The target was a DUF374 domain-containing protein from Hyphomonadaceae, and the sequence used may be just one of its domains. Its site was largely helical, a strip of nonpolar and aromatic side chains bordered by arginines.

Target sequence: MKSLLRSSAVAAILGRLIWAWMALVAHTVRWTVEVDPAAREAWRENDGIVVASWHSRIMILPVGWIRFIRGWKDRVNRAAMLISLSPDGEAVARAIDHLQLHAVRGSAANKKKRKDKGGARAIAEAARLLKSGSAVCITPDGPRGPAEQVSPGAIMIAQRAGAPIVPYALSITPCWRLKTWDRFIIPFPFTKGAIILGAPIAAPRTADPEALRAELQARLDEATRRADMLCGRKPETATDPSPK

Starting minibinder, 69 residues: DLEYYIEFLMETLEKADEATEKIKEKLENPKDDEDEEEIILLTIDLVLYIIIAKVLIKMIKKEIEEMKQ

The predicted pose of the binder on its target:
């Protein structure tokens, strides 16, 4: 086996396997779905929406789109996910592309020194998509955490586009929680899950970014607790996501 | 749920058909060094599409049975 060809081929194969696993989960899990009426209207009334969810839930994020939201056919009628450019991010990006979602490949690497054209280009692409009918999913605590803490940069994309931010919480049980910084969730088929789309947060350029960050933090914490409760997961009270 | 499963099954089968046609074209008109790798990837796609389609058919049958009762 030639090593020169395998790095690209390995990512392509892994992406297909990840896609198939995500699809099996989407189709076989019994989903309880709660959509805030204002969130439902946000898809009708805006040119774009930032959808925010915790990094640990990446493998179940596309379920909301492929099972429920894509059938709405509103003014916002496409979906994209902002993905890190790490080697692991490429396999996930390929899986997401295979799910008819657009993977915006971004730089959120721990050492980027603004020399990374990929990061600036990804932010610009996300902003463009938010003005042209897309919901763009971000993970405000990733890729480096701390877990379940909204970063200051997460608000910037929404403010740049003037797009509202919808909290998007997902949970599934039983699942495997990896011993990573974010306790990453590996979902299983034929289980129980919950999806919450919370009320939108308006993000005008004039708003205080820290106030927006704190509001998104509170709403994601609440929505996550609600999703865990609905699917029967043990509440996260023993592992409070703080420090906030 | 039944309309969702049927819609996605149709999309999955269409993609399986497309992969099959691409494999046939490459086997009949071998052109370059990358054909072998691409055929392998398309074959993996086809297997995965078939697996997904079988699961969707199972979910459709379950929905129809629930409607009868």
């Amino acid at each position: 086996m030639k090593s020169l060809l395998r790095s690209s081929a390995v990512a392509a194969i892994l992406g297909r396997l990840i896609w198939a696993w995500m699809a099996l989960v989407a189709h076989t899990v019994r989903w309880t779905v709660e959509v805030d009426p204002a969130a439902r209207e946000a898809w009708r009334e805006n040119d774009g929406i930032v959808v925010a969810s915790w990094h640990s839930r990446i493998m179940i994020l596309p379920v909301g789109w492929i099972r429920f939201i894509r059938g709405w056919k509103d003014r916002v009628n496409r979906a994209a996910m902002l993905i890190s450019l790490s080697p692991d991010g490429e396999a996930v990006a390929r899986a997401i592309d295979h799910l008819q979602l657009h993977a915006v490949r971004g730089s959120a690497a721990n050492k980027k020194k603004r020399k990374d054209k990929g990061g600036a280009r990804a932010i610009a692409e996300a902003a463009r998509l938010l003005k042209s009918g897309s919901a763009v999913c971000i993970t405000p605590d990733g890729p480096r955490g701390p877990a379940e803490q909204v970063s200051p940069g997460a608000i910037m994309i929404a403010q740049r586009a003037g797009a509202p931010i919808v909290p998007y919480a997902l949970s599934i049980t039983p699942c495997w929680r990896l011993k990573t910084w974010d306790r990453f969730i590996i979902p299983f088929p034929f289980t129980k899950g919950a999806i919450i789309l919370g009320a939108p947060i308006a993000a005008p350029r004039t708003a205080d970014p820290e106030a927006l960050r704190a509001e998104l933090q509170a709403r994601l914490d609440e929505a996550t607790r609600r999703a865990d409760m609905l699917c029967g997961r043990k509440p996260e009270t023993a592992t409070d996501p703080s420090p906030k | 749920d039944l309309e969702y499963y049927i819609e996605f099954l149709m999309e999955t089968l269409e993609k399986a058909d497309e992969a099959t046609e691409k494999i046939k074209e490459k086997l009949e008109n071998p052109k370059d060094d990358e054909d072998e790798e691409e055929i392998i990837l398309l074959t993996i796609d086809l297997v995965l599409y078939i697996i997904i389609a079988k699961v969707l058919i199972k979910m459709i049958k379950k929905e129809i049975e629930e409607m009868k009762q």

All structures were computed, and every verdict on binding came from a prediction of interface quality, not a measurement.

At the start, the binder's second helix lay along the target from Ala12 to His27, while its first helix and N-terminus reached target His27, Arg67 and Arg70. Each mutant was made from the best design so far, called the baseline, and compared with it.

## Mutant 1: I44F, D45Y

Aromatic rings replaced binder Ile44, which rested on target Ile13, and binder Asp45, which formed a salt bridge with target Arg16. The mutant scored far below the baseline. It could not be placed reliably on the target; the lost charge pair, the added bulk or both may have been responsible.

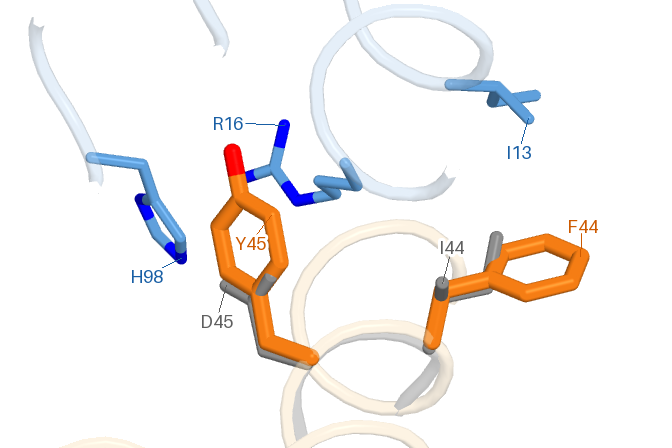
D45Y and I44F overlaid on the baseline pose near target Ile13, Arg16 and His98, with old side chains gray, new ones orange and target residues blue. Each close-up shows one of several predicted models, with close polar atoms joined by dashes; the text counts only contacts that most of the models share.

## Mutant 2: L41E, L48W, Y49L

Binder Leu41 had touched target Ala12, Ile13 and Arg16; binder Leu48, target Arg16, Trp19 and Ala20; and binder Tyr49, target Trp19. Editing all three made the modelled interface deteriorate sharply. No dependable pose emerged, perhaps because glutamate suited the nonpolar patch poorly or tryptophan crowded the helices.

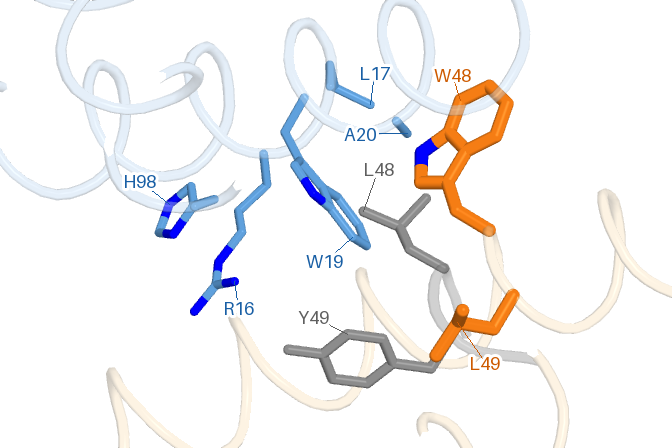
L48W and Y49L beside target Arg16, Leu17, Trp19, Ala20 and His98.

## Mutant 3: Y5S, L56S

Serines replaced binder Tyr5, which hydrogen-bonded to the backbone of target His27, and binder Leu56, which leaned on the same histidine. The ranking hardly moved, and the baseline stayed. Binder Ser56 still met His27, though Ser5 only grazed it. Two polar contacts disappeared elsewhere, possibly offset by binder Met59 reaching target Phe190.

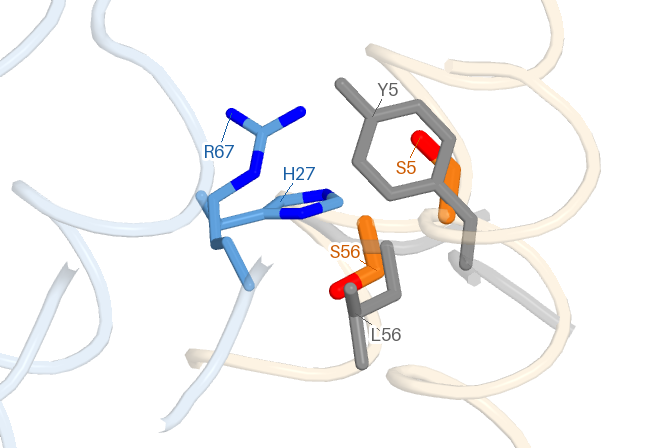
L56S and Y5S near target His27 and Arg67.

## Mutant 4: D1E, Y4D, I44A

Binder Asp1 had paired with target Arg67, binder Tyr4 had contacted target His27 and Arg67, and binder Ile44 had covered target Ile13. This mutant underperformed in silico. Its placement was uncertain, but shrinking two packing side chains plausibly left too little buried surface.

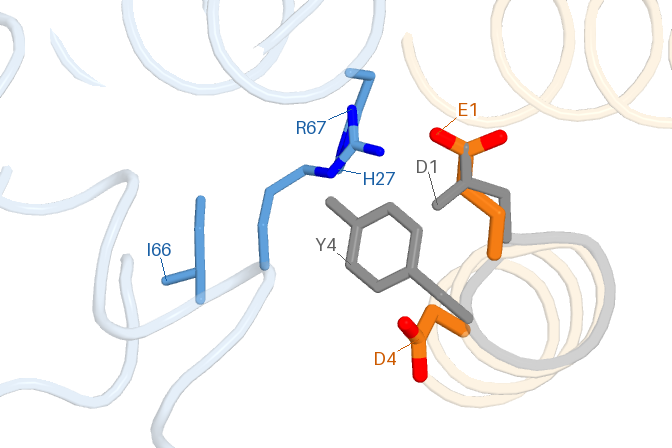
Y4D and D1E overlaid on the baseline pose, with target His27, Ile66 and Arg67.

## Mutant 5: I44F, L48G

These edits enlarged binder Ile44, next to target Ile13, and removed the side chain of binder Leu48 from target Arg16, Trp19 and Ala20. The result ranked far worse and had no trustworthy pose. Glycine can leave a cavity and destabilize a helix, although I44F, shared with mutant 1, was also suspect.

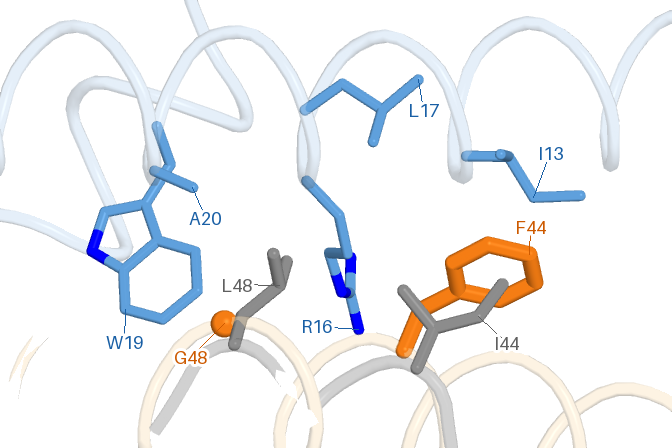
L48G and I44F with target Ile13, Arg16, Leu17, Trp19 and Ala20.

## Mutant 6: E37L, L48T

Binder Glu37, which only brushed target Ala9, became leucine, and binder Leu48, against target Arg16, Trp19 and Ala20, became threonine. The pair outperformed the baseline by a wide margin in silico, and both edits were carried forward.

The binder shifted, setting its Leu37 on target Ala9 and Ile13 and its Thr48 on target Trp19 and Ala20. Binder Ile40, Ile44 and Asp45 gained packing on target Ile13, Leu17 and Trp19, respectively, while binder Asp1, Tyr4 and Glu7 lost polar contacts. Leucine probably extended the nonpolar face, and the smaller threonine may have let the helix settle, but neither edit was tested alone.

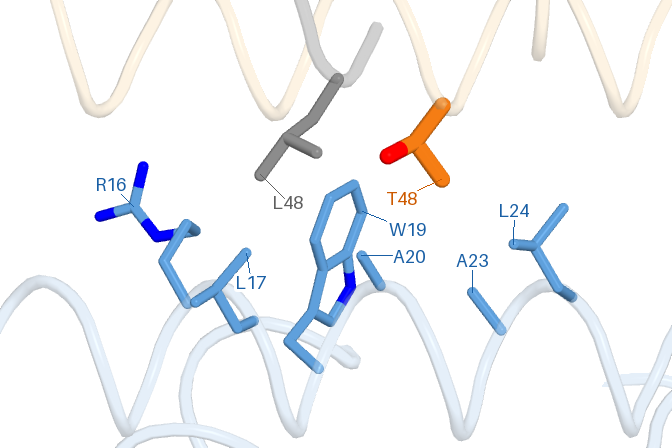
L48T among target Arg16, Leu17, Trp19, Ala20, Ala23 and Leu24.

## Mutant 7: F8E, K31E, L56K

In the shifted pose, binder Phe8 lay against target His27, while binder Lys31 and Leu56 had no lasting target contact. With these edits the modelled interface improved, and all three joined the baseline.

Binder Glu8 formed a salt bridge with target Arg67. Binder Lys56 packed against target His27 and hydrogen-bonded to its backbone, despite the nearby positive charge of Arg67. Binder Thr48 also reached target Leu24. The new polar contacts were a likely source of the gain.

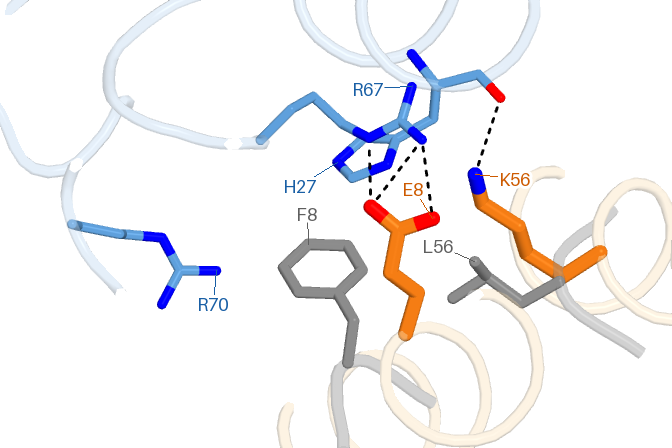
F8E and L56K near target His27, Arg67 and Arg70.

## Mutant 8: Y4F, E11Q, D33E

Binder Tyr4 had hydrogen-bonded to target Arg67, binder Glu11 had paired with target Arg70, and binder Asp33 had grazed target Lys2. The mutant scored about level and was not kept. Binder Phe4 packed against target Arg67 and Phe68, perhaps compensating for the lost polar contacts; the other two new residues made no stable contact.

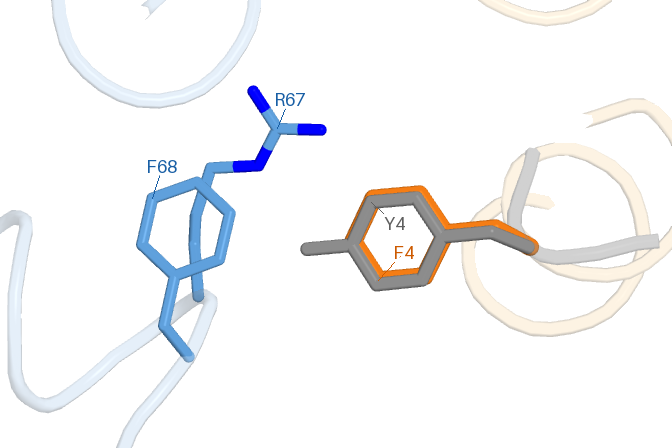
Y4F beside target Arg67 and Phe68.

## Mutant 9: L41F

Binder Leu41 sat among target Ala12, Ile13 and Arg16, its backbone hydrogen-bonded to the arginine. Phenylalanine here ranked far worse. It touched the same three residues, but the hydrogen bond vanished, as did packing between binder Asp45 and target His98. The ring was probably too bulky for the helix to seat as before.

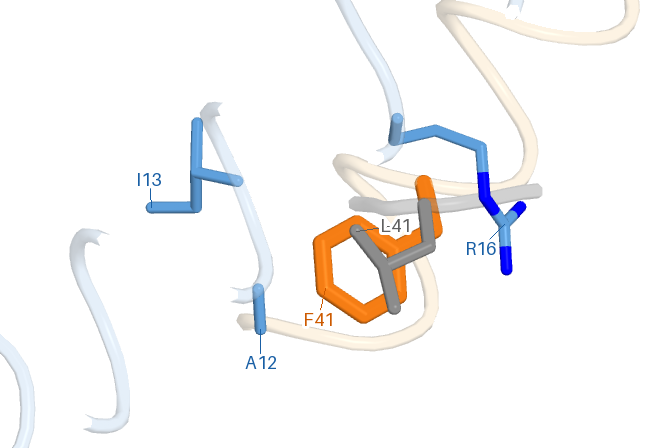
L41F with target Ala12, Ile13 and Arg16.

## Mutant 10: K68M

Binder Lys68, near the C-terminus, had no regular partner on the target. Swapping in methionine left the ranking essentially unchanged, and the baseline stood. The new side chain found no partner either, consistent with a position outside the interface.

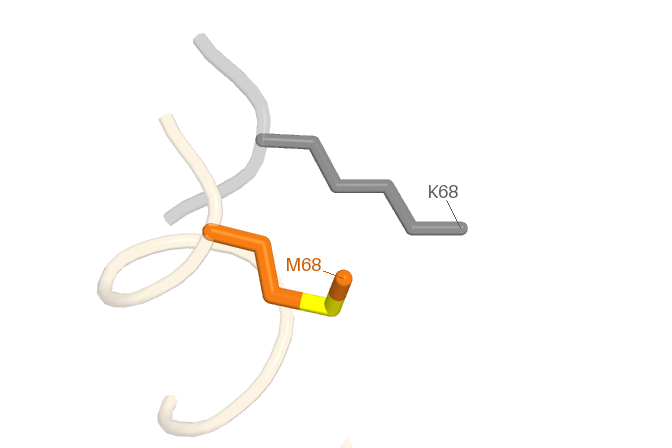
K68M, with no target residue close enough to draw.

## Mutant 11: T48K, K56L

Binder Thr48 had nestled against target Trp19, Ala20 and Leu24, and binder Lys56 had engaged target His27. The double edit underperformed badly in silico, leaving no credible pose. A long, charged side chain in the nonpolar centre was a likely cause, though leucine at 56 also could not supply lysine's hydrogen bond.

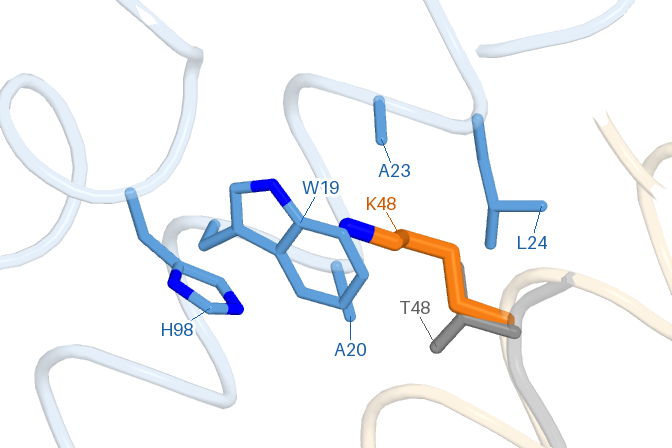
T48K overlaid on the baseline pose near target Trp19, Ala20, Ala23, Leu24 and His98.

## Mutant 12: E11D, E34K

One edit shortened binder Glu11, the partner of target Arg70; the other reversed the charge of binder Glu34, which skimmed target Arg6. The mutant roughly tied with the baseline and was set aside. Binder Asp11 scarcely reached Arg70 and binder Lys34 held no contact, again suggesting that the Arg70 salt bridge was dispensable.

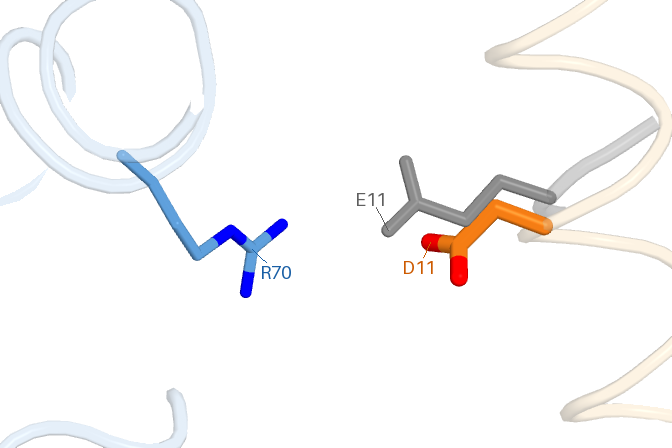
E11D beside target Arg70.

## Mutant 13: E36A, K61E

Neither binder Glu36 nor binder Lys61 had consistently touched the target. Their replacements scored below the baseline. The new residues made no steady contact either, so the contacts did not explain the drop.

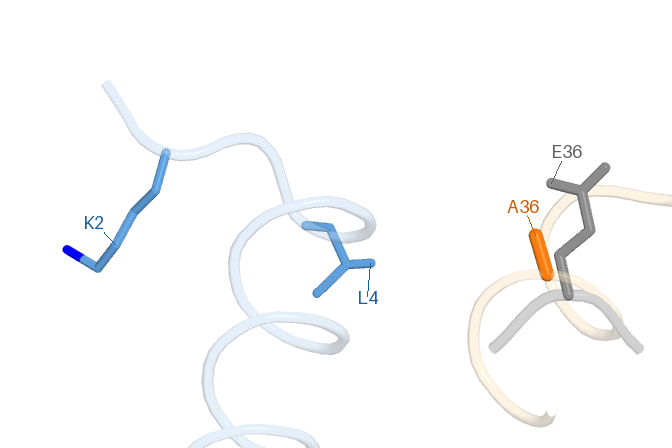
E36A with target Lys2 and Leu4.

## Mutant 14: E8K, D33Q

Binder Glu8 had formed a salt bridge with target Arg67, while binder Asp33 lay at the fringe of target Lys2. The modelled interface deteriorated. Neither new residue engaged the target, and binder Tyr4 and Glu11 lost their links to the backbone of target Arg67 and to target Arg70, respectively. Repulsion between lysine and these arginines probably loosened the first helix's contact.

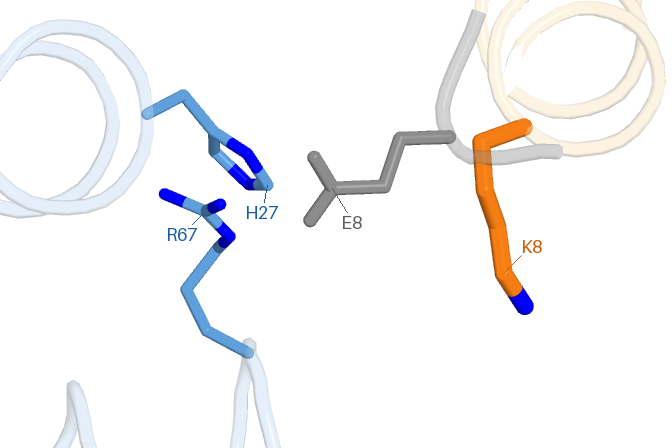
E8K near target His27 and Arg67.

## Mutant 15: M59W

Tryptophan replaced binder Met59, which rested on target Thr28. This single edit ranked better and entered the baseline. The ring spanned target Thr28 and Arg30, binder Tyr5 gained a hydrogen bond to that arginine, and binder Ile40 regained contact with target Ile13. A broad aromatic face likely suited this edge of the site, where it could lie against the arginine side chain.

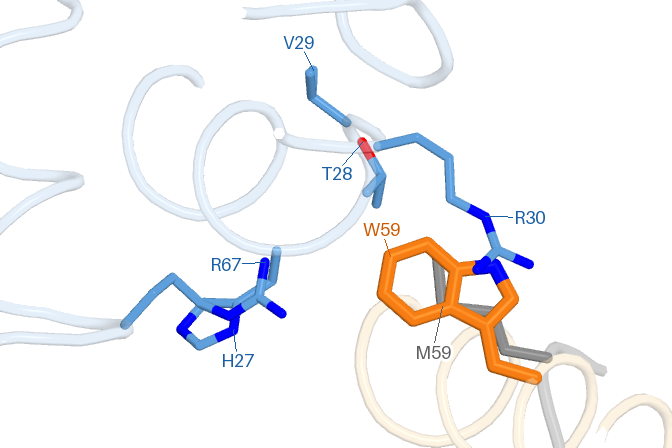
M59W with target His27, Thr28, Val29, Arg30 and Arg67.

## Mutant 16: K15Q

Binder Lys15 had made only glancing contact with target Gln100. Glutamine scored about the same and was not adopted. It had no persistent contact, so the original one probably mattered little.

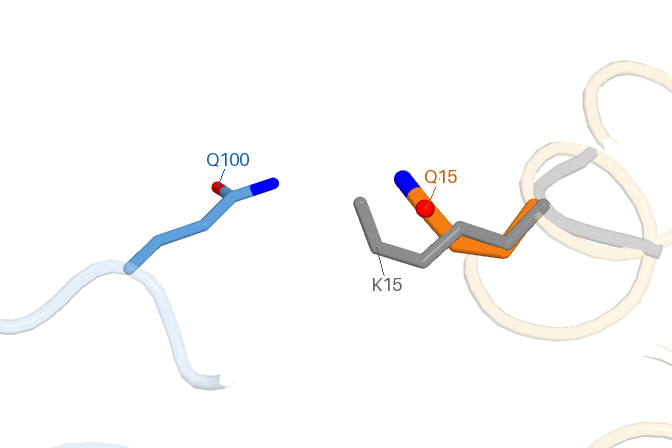
K15Q near target Gln100.

## Mutant 17: T48F, I52L, W59E

Binder Thr48 had touched target Trp19, Ala20 and Leu24; binder Ile52, target Ala23 and His27; and binder Trp59, target Thr28 and Arg30. Together these edits scored far below the baseline.

Binder Phe48 took over target Ala23, leaving binder Leu52 only target His27, which binder Glu59 merely brushed. Binder Tyr4 and Glu8 lost packing on target Arg67, and binder Tyr5 lost its bond to target Arg30. Central crowding and removal of the tryptophan may both have contributed.

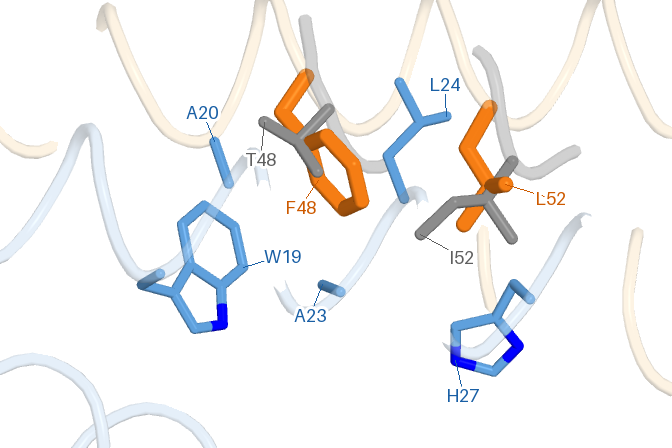
T48F and I52L among target Trp19, Ala20, Ala23, Leu24 and His27.

## The resulting design

The best design was mutant 15, carrying F8E, K31E, E37L, L48T, L56K and M59W. It ranked far better than the start, and its interface was predicted with confidence.

Final sequence: DLEYYIEELMETLEKADEATEKIKEKLENPEDDEDELEIILLTIDLVTYIIIAKVKIKWIKKEIEEMKQ

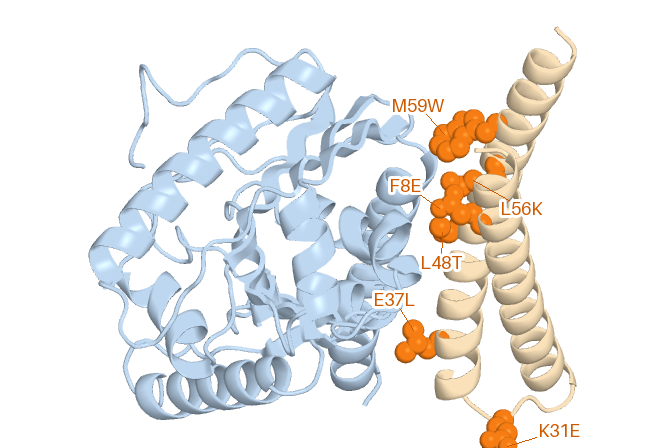
The whole final complex, with the target pale blue, the binder pale orange and side chains that differ from the start as orange spheres.

The predictions favored a mostly nonpolar second helix with closely fitted side chains. Binder Leu37, Ile40, Leu41 and Ile44 covered the target from Ala9 to Leu17, and binder Asp45 paired with target Arg16. At the centre, compact binder Thr48 faced target Trp19, Ala20 and Leu24, flanked by binder Tyr49 and Ile52. Farther along, they favored tryptophan at binder position 59 against target Thr28 and Arg30 and, in combination, an acid at 8 for target Arg67 and a hydrogen-bond donor at 56 for the backbone of target His27. Binder positions 11, 15 and 68 tolerated the edits tried.

The clearest predicted liability was phenylalanine at binder position 41. Mutants with an aromatic residue, lysine or glycine at 48, phenylalanine or alanine at 44, glutamate at 41 or lysine at 8 also ranked worse, though each carried other edits that could have shared the blame.